Designing a minibinder for a fungal membrane protein

A surface of membrane-protein helices poses an awkward chemical problem. Its many nonpolar side chains offer plenty to bury but little to fix a partner's orientation, while its polar groups are costly to cover unless they are properly paired. Our target is such a protein, from Agaricomycetes, and belongs to the family of membrane-associated proteins in eicosanoid and glutathione metabolism. All structures here are computed, not measured, so read every effect on binding as a prediction.

Target sequence: MSTTITVPAGFAYLAPAFASTVLLLLGQTINVSRHRKLANIPYPQVYAENKEAEASKAAYIFNCAQRAHQNTLEQLPVLYVTTILTALKYPVVASSALGFWALTRVSYTRGYSTGEPKKRGSFLFKLGSLISVGLIFSSVYVSGAVANFY

Starting binder, 68 residues: DEDEEEEALEESVFELFAALAALIVKDAEEDGDEDVVEWTRILASASISMMRGALRYEIRQRERAREQ

The two are predicted to dock like this:
Amino acid sequence: MSTTITVPAGFAYLAPAFASTVLLLLGQTINVSRHRKLANIPYPQVYAENKEAEASKAAYIFNCAQRAHQNTLEQLPVLYVTTILTALKYPVVASSALGFWALTRVSYTRGYSTGEPKKRGSFLFKLGSLISVGLIFSSVYVSGAVANFY
Amino acid sequence: DEDEEEEALEESVFELFAALAALIVKDAEEDGDEDVVEWTRILASASISMMRGALRYEIRQRERAREQ
């Protein structure tokens, strides 16, 4: 037996966007695990110590991979909320923005994992940041419209 | 009519998403560790396929509604 919940038209576009962020996070977790093994950094350490990173390029690269993953986790709650709110009025735009944000995080993760983050991720990181700011503003606008403040 | 304009806009946004995903894959291929390139291809391909499926689903639901 199943329960059916009716959602507004357009919410189906959110599914692939959320799935993209799940795939991103899975890839980031695997990347961190790989670099942890290469650097011989044991659990439960989240980061190699500064002296370890100074003495070992592998430990430094591990720290970069971990920072990229942690930074993505820090931003996800805002991105999920702002995307859902924006999607109440602009579902295709919101879903595409979140999906593309997830894809720019690949470039961000790659930049950190090579140990030269400024060199490879600068443009796409900036674009991802613009997307996140845009979702924040649109979510505020749509929230006001839905609440009948205007 | 408004349904045709909305569907054309949705197709245009999808095409933009696919084009940007292709640019990200191309960027990864230029410098890639082979494992990172493969991950990037999988993520981009899965994202495009799922978005296309969502577009087809929405169009099909609108067609069903019109038949009722």

Each round makes changes to the parent sequence, meaning the best binder so far, and is compared with it. The starting binder has no reliable placement on the target, so its contacts are unknown.

Round 1. Might a variant with E to K at position 10, in the binder's first helix, and M to F at position 50, in its second, be expected to bind more poorly?

Result: Yes, poorer binding is expected, and the parent sequence stays. The variant has no trustworthy placement either, so contacts cannot explain the drop.

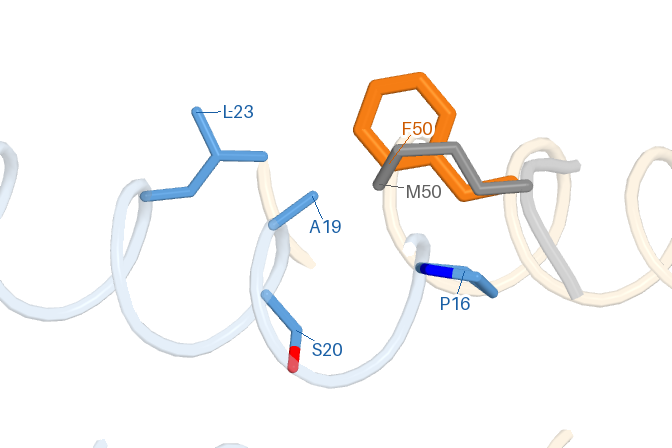
M to F at position 50, with the old side chain gray, the new one orange, and target P16, A19, S20 and L23 blue. Throughout, dashed lines are the polar contacts of just the one model drawn; the text counts only contacts that most of the models share.

Round 2. Imagine changing only L to W at position 20 and M to W at position 50, one in each helix. How would predicted affinity compare?

Result: It should be comparable. Adding two large rings leaves the binding geometry unresolved, and neither is kept.

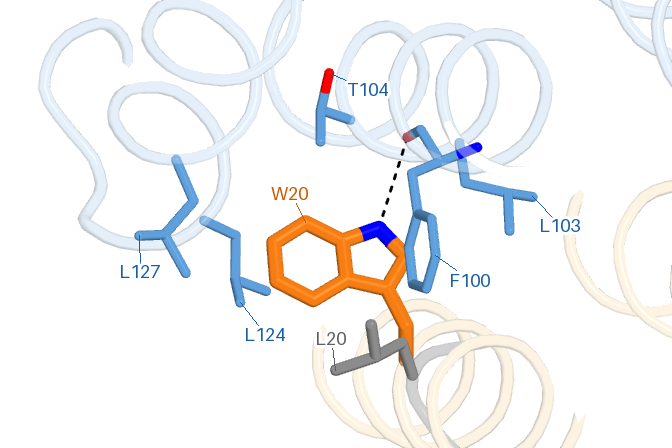
L to W at position 20, with target F100, L103 and L124.

Round 3. Do L to F at position 43 and M to Y at position 50, both in the second helix, cost us any predicted binding?

Result: Yes, some predicted binding is lost, and the pair is dropped. With no dependable structure, neither ring can be singled out.

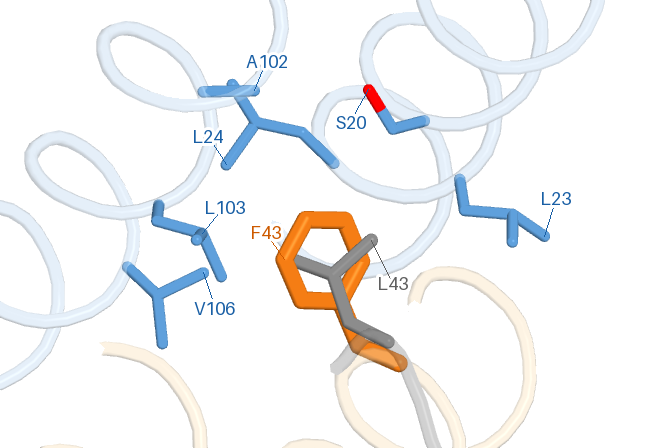
L to F at position 43, with target L23, L24 and V106.

Round 4. Plainly, do V to A at position 13, in the first helix, and D to N at position 35, in the second, help or harm?

Result: Neither, really. Trimming one side chain and removing a charge leaves predicted binding similar and the placement uncertain. The parent sequence stands.

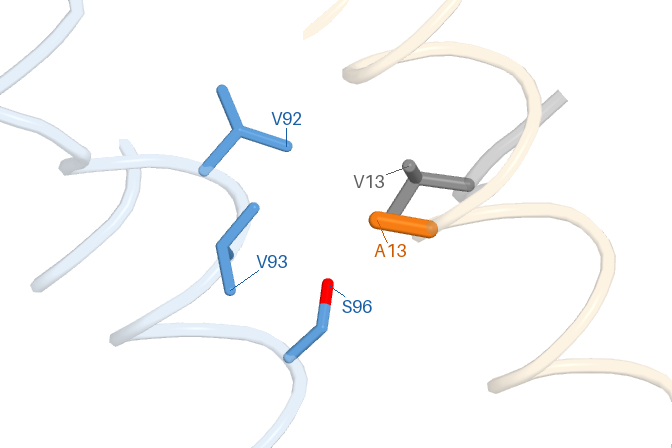
V to A at position 13, with target V92, V93 and S96.

Round 5. Might S to N at position 47 and E to L at position 58, both in the second helix, be expected to weaken binding?

Result: No, modelled binding is similar. The binder still finds no definite site, and neither change is carried forward.

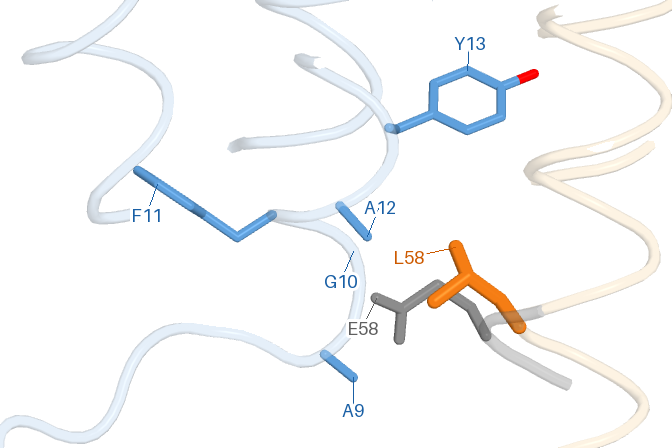
E to L at position 58, with target G10, A12 and Y13.

Round 6. Imagine I to F at position 24, in the first helix, with V to K at position 36, in the second. How would predicted affinity compare?

Result: Lower affinity is predicted, so both are discarded. The complex is too uncertain to show whether added bulk or added charge is responsible.

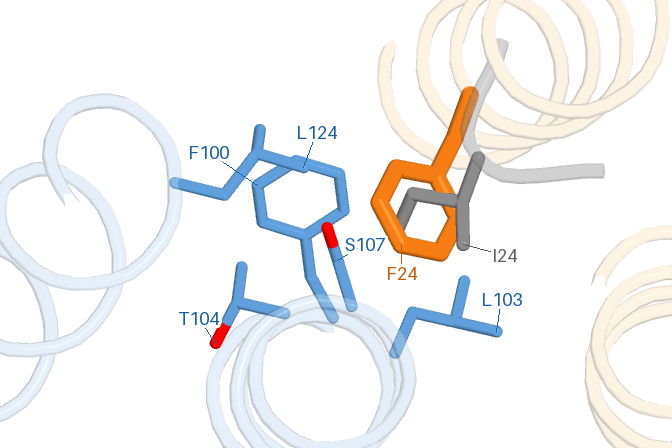
I to F at position 24, with target L103, S107 and L124.

Round 7. Do V to A at position 13 and M to K at position 50 cost us any predicted binding?

Result: Yes, computed binding falls, and the parent sequence stays. Both changes reduce nonpolar character, which may matter, but there are no reliable contacts to confirm it.

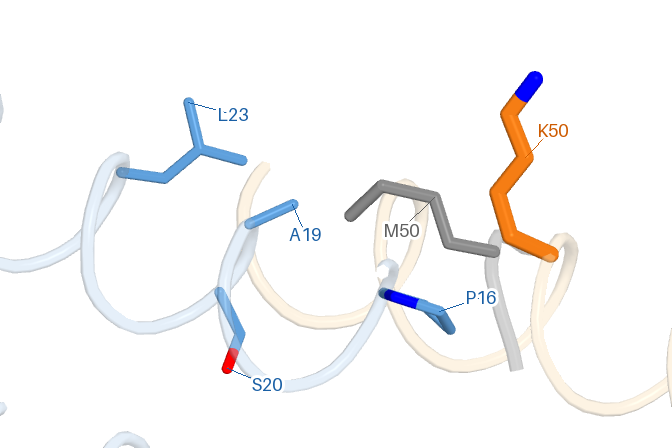
M to K at position 50, with target P16, A19 and L23.

Round 8. Do D to E at position 27, in the first helix, and L to M at position 55, in the second, help or harm?

Result: They help predicted binding greatly, and both enter the parent sequence. The binder now has a well-defined placement. Its E27 hydrogen bonds to target S107 and lies against target R110, forming a salt bridge, while its M55 rests on target Y13. Glutamate's extra methylene may let the acid reach both polar partners, although the two changes are not tested separately.

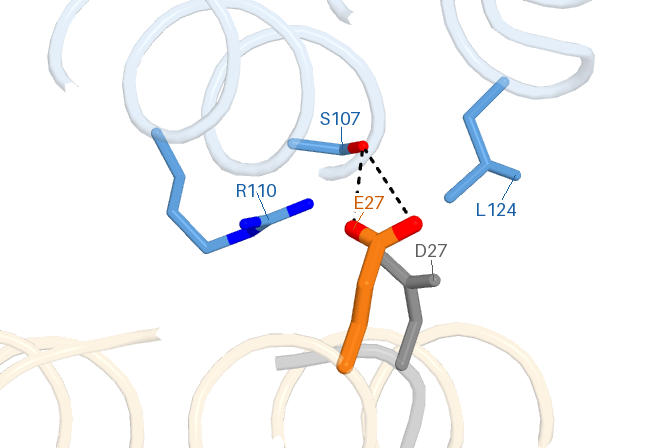
D to E at position 27, with target S107, R110 and L124.

Round 9. In the second helix, binder W39 rests on target G27 and V106, and binder A46 grazes target L23. Might W to Q at position 39 with A to Y at position 46 be expected to bind more poorly?

Result: Yes, far poorer binding is expected, and both are dropped. The defined placement disappears. Glutamine probably cannot replace the broad indole surface, and tyrosine may crowd a space that suits alanine.

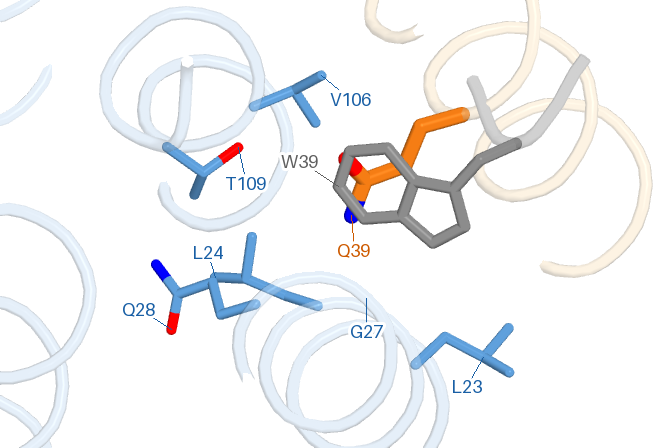
W to Q at position 39, with target L24, G27 and V106.

Round 10. Binder D33, in the connecting loop, forms a salt bridge with target R34. Imagine D to W at position 33, plus W to N at position 39, which replaces the ring on target G27 and V106. How would predicted affinity compare?

Result: Much lower affinity is predicted, and neither is kept. The binder again loses its placement, plausibly from giving up the charge pair, the ring's packing or both.

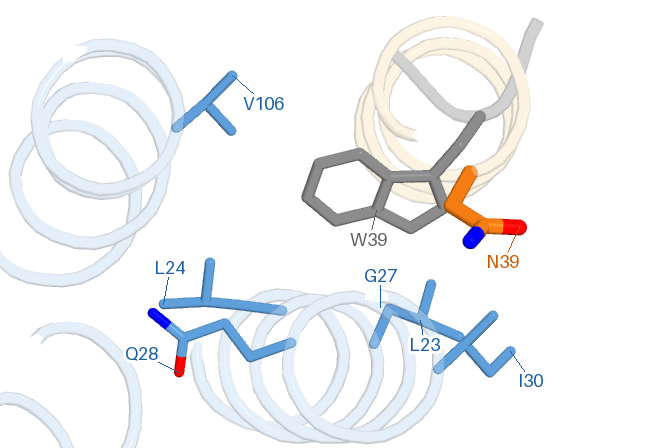
W to N at position 39, with target L24, G27 and V106.

Round 11. Binder E10 hydrogen bonds to target Y13 and touches both it and target V92. Does E to Y at position 10 cost us any predicted binding?

Result: Yes, predicted binding weakens, so glutamate stays. Tyrosine touches the same neighbours but loses the hydrogen bond, which binder E6 takes over. Among more distant shifts, binder E27 loses its bond to target S107. The ring may nudge the first helix into a less favorable position.

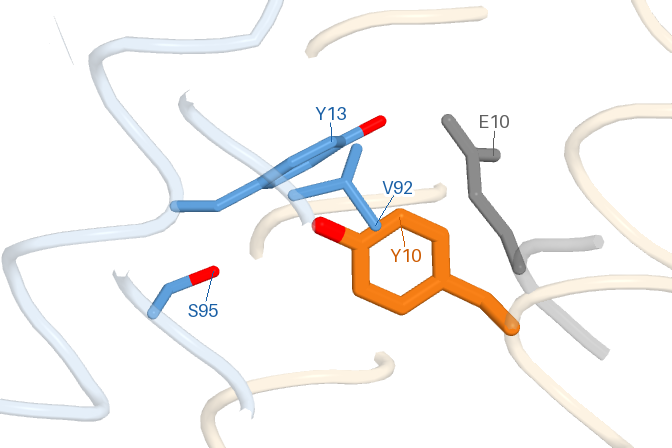
E to Y at position 10, with target Y13, V92 and S95.

Round 12. Binder D35 only brushes target R34, while binder Y57, far along the same helix, lies on target A12. Do D to R at position 35 and Y to V at position 57 help or harm?

Result: They harm predicted binding severely and are discarded. No clear placement survives. The new arginine may repel target R34, and valine may be too short to reach target A12.

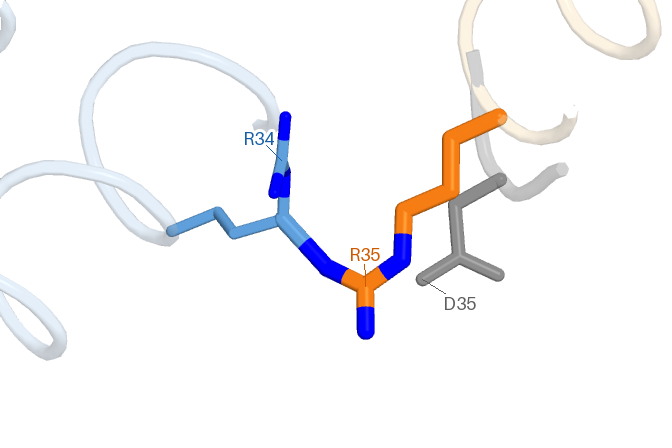
D to R at position 35, with target R34.

Round 13. Binder L43 contacts target L23, L24 and V106. Might L to F at position 43, alone, be expected to weaken binding?

Result: No, far better binding is predicted, and the change joins the parent sequence. Phenylalanine keeps those contacts and adds target S20, A102 and L103, apparently filling a mostly nonpolar hollow between helices more completely. The same change belongs to the unfavorable pair in round 3, where its companion or the poorly placed parent sequence may mask its value.

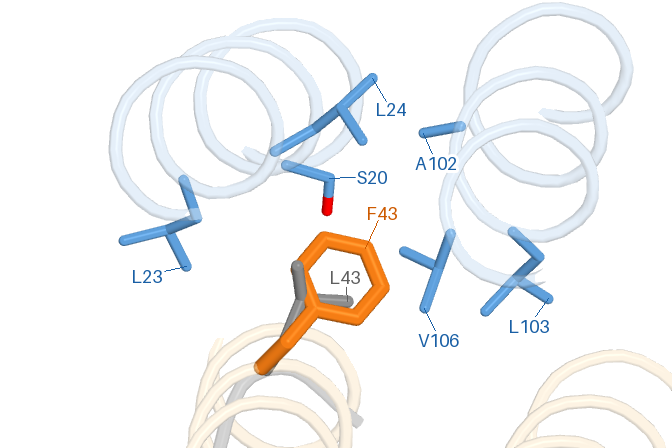
L to F at position 43, with target S20, L23, L24, A102, L103 and V106.

Round 14. Binder V36 scarcely reaches target R34 and R110, and binder M55 rests on target Y13. Imagine V to M at position 36 with M to L at position 55. How would predicted affinity compare?

Result: Higher affinity is predicted, and both are carried forward. Binder M36 lies against target R110, and the restored leucine still meets target Y13. Binder V13, A28 and D31 gain contact with target F100, R110 and T114 respectively, though binder S47 loses a hydrogen bond to target S20. Methionine's reach may suit arginine's hydrocarbon stem, but the gain belongs to the pair.

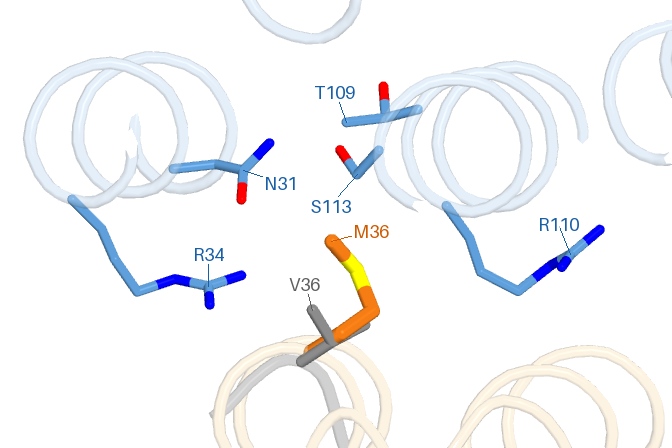
V to M at position 36, with target R34, T109 and R110.

Round 15. Binder L16, in the first helix, touches target F100, and binder D35 now lies against target R34 in a salt bridge. Do L to G at position 16 and D to Y at position 35 cost us any predicted binding?

Result: No, predicted binding holds, and the parent sequence is unchanged. Glycine hardly reaches target F100, while tyrosine hydrogen bonds to the backbone of target G27 and spreads over target I30, N31 and R34. These gains may offset the lost packing and salt bridge.

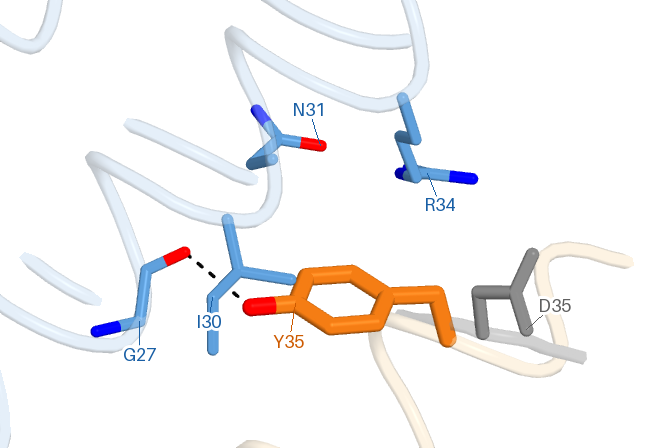
D to Y at position 35, with target G27, I30, N31 and R34.

Round 16. Binder E58 hydrogen bonds to the backbone of target G10 and A12 and touches target G10 and Y13. Does E to Y at position 58 help or harm?

Result: It harms predicted binding, so glutamate stays. Tyrosine retains only the contact with target Y13. A carboxylate probably suits the exposed backbone NH groups at the start of this target helix better than a ring does.

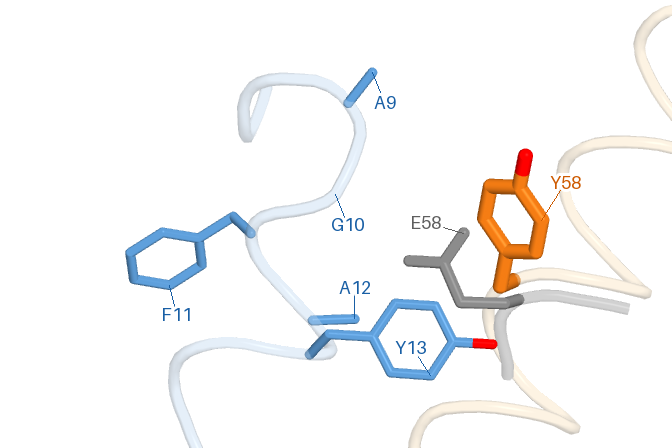
E to Y at position 58, with target G10, A12 and Y13.

Round 17. Binder I24 sits among target L103, V106, S107 and L124, and binder L55 touches target Y13. Might I to R at position 24 with L to Q at position 55 be expected to bind more poorly?

Result: Yes, poorer binding is expected, and neither is kept. Arginine hydrogen bonds to target S107 and the backbone of target T104 but leaves target L103 and V106. Glutamine still meets target Y13. The new bonds may not repay the loss of nonpolar packing, though either change could be responsible.

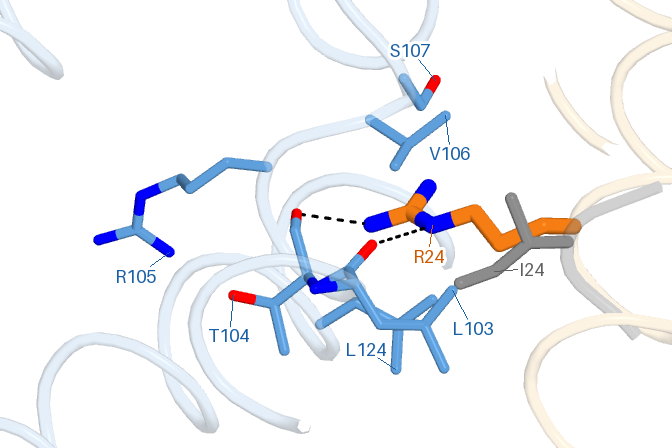
I to R at position 24, with target L103, T104, V106, S107 and L124.

The best design comes from round 14 and is predicted to bind far better than the start, with a confidently modelled interface. It carries D to E at position 27, V to M at position 36 and L to F at position 43, with position 55 back at leucine.

Final sequence: DEDEEEEALEESVFELFAALAALIVKEAEEDGDEDMVEWTRIFASASISMMRGALRYEIRQRERAREQ

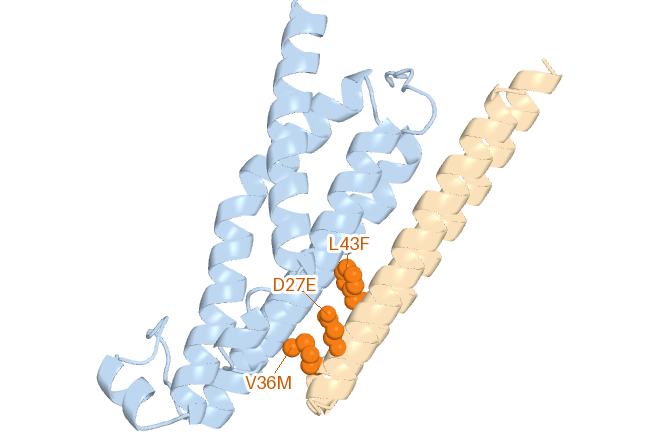
The final complex, with the target pale blue, the binder pale orange and side chains that differ from the start as orange spheres.

The predictions favor a binder with a nonpolar center: phenylalanine at position 43 between the target helices, tryptophan at 39 over target G27 and V106, and isoleucine at 24 against target L103 and V106. Binder F17 and L20 cover target F100 and L103, and methionine at 36 reaches target R110. Of these, only phenylalanine at 43 is supported by an isolated change.

Around that center, the predictions favor acids: glutamate at 10 for target Y13, at 27 for target S107 and R110, and at 58 for the backbone of target G10 and A12. Aspartates at 33 and 35 pair with target R34, although tyrosine at 35 appears tolerable. They disfavor tyrosine at 10 or 58 and, on the weaker evidence of paired changes, small polar residues at 39, bulk at 46, a short side chain at 57 and arginine at 24 or 35.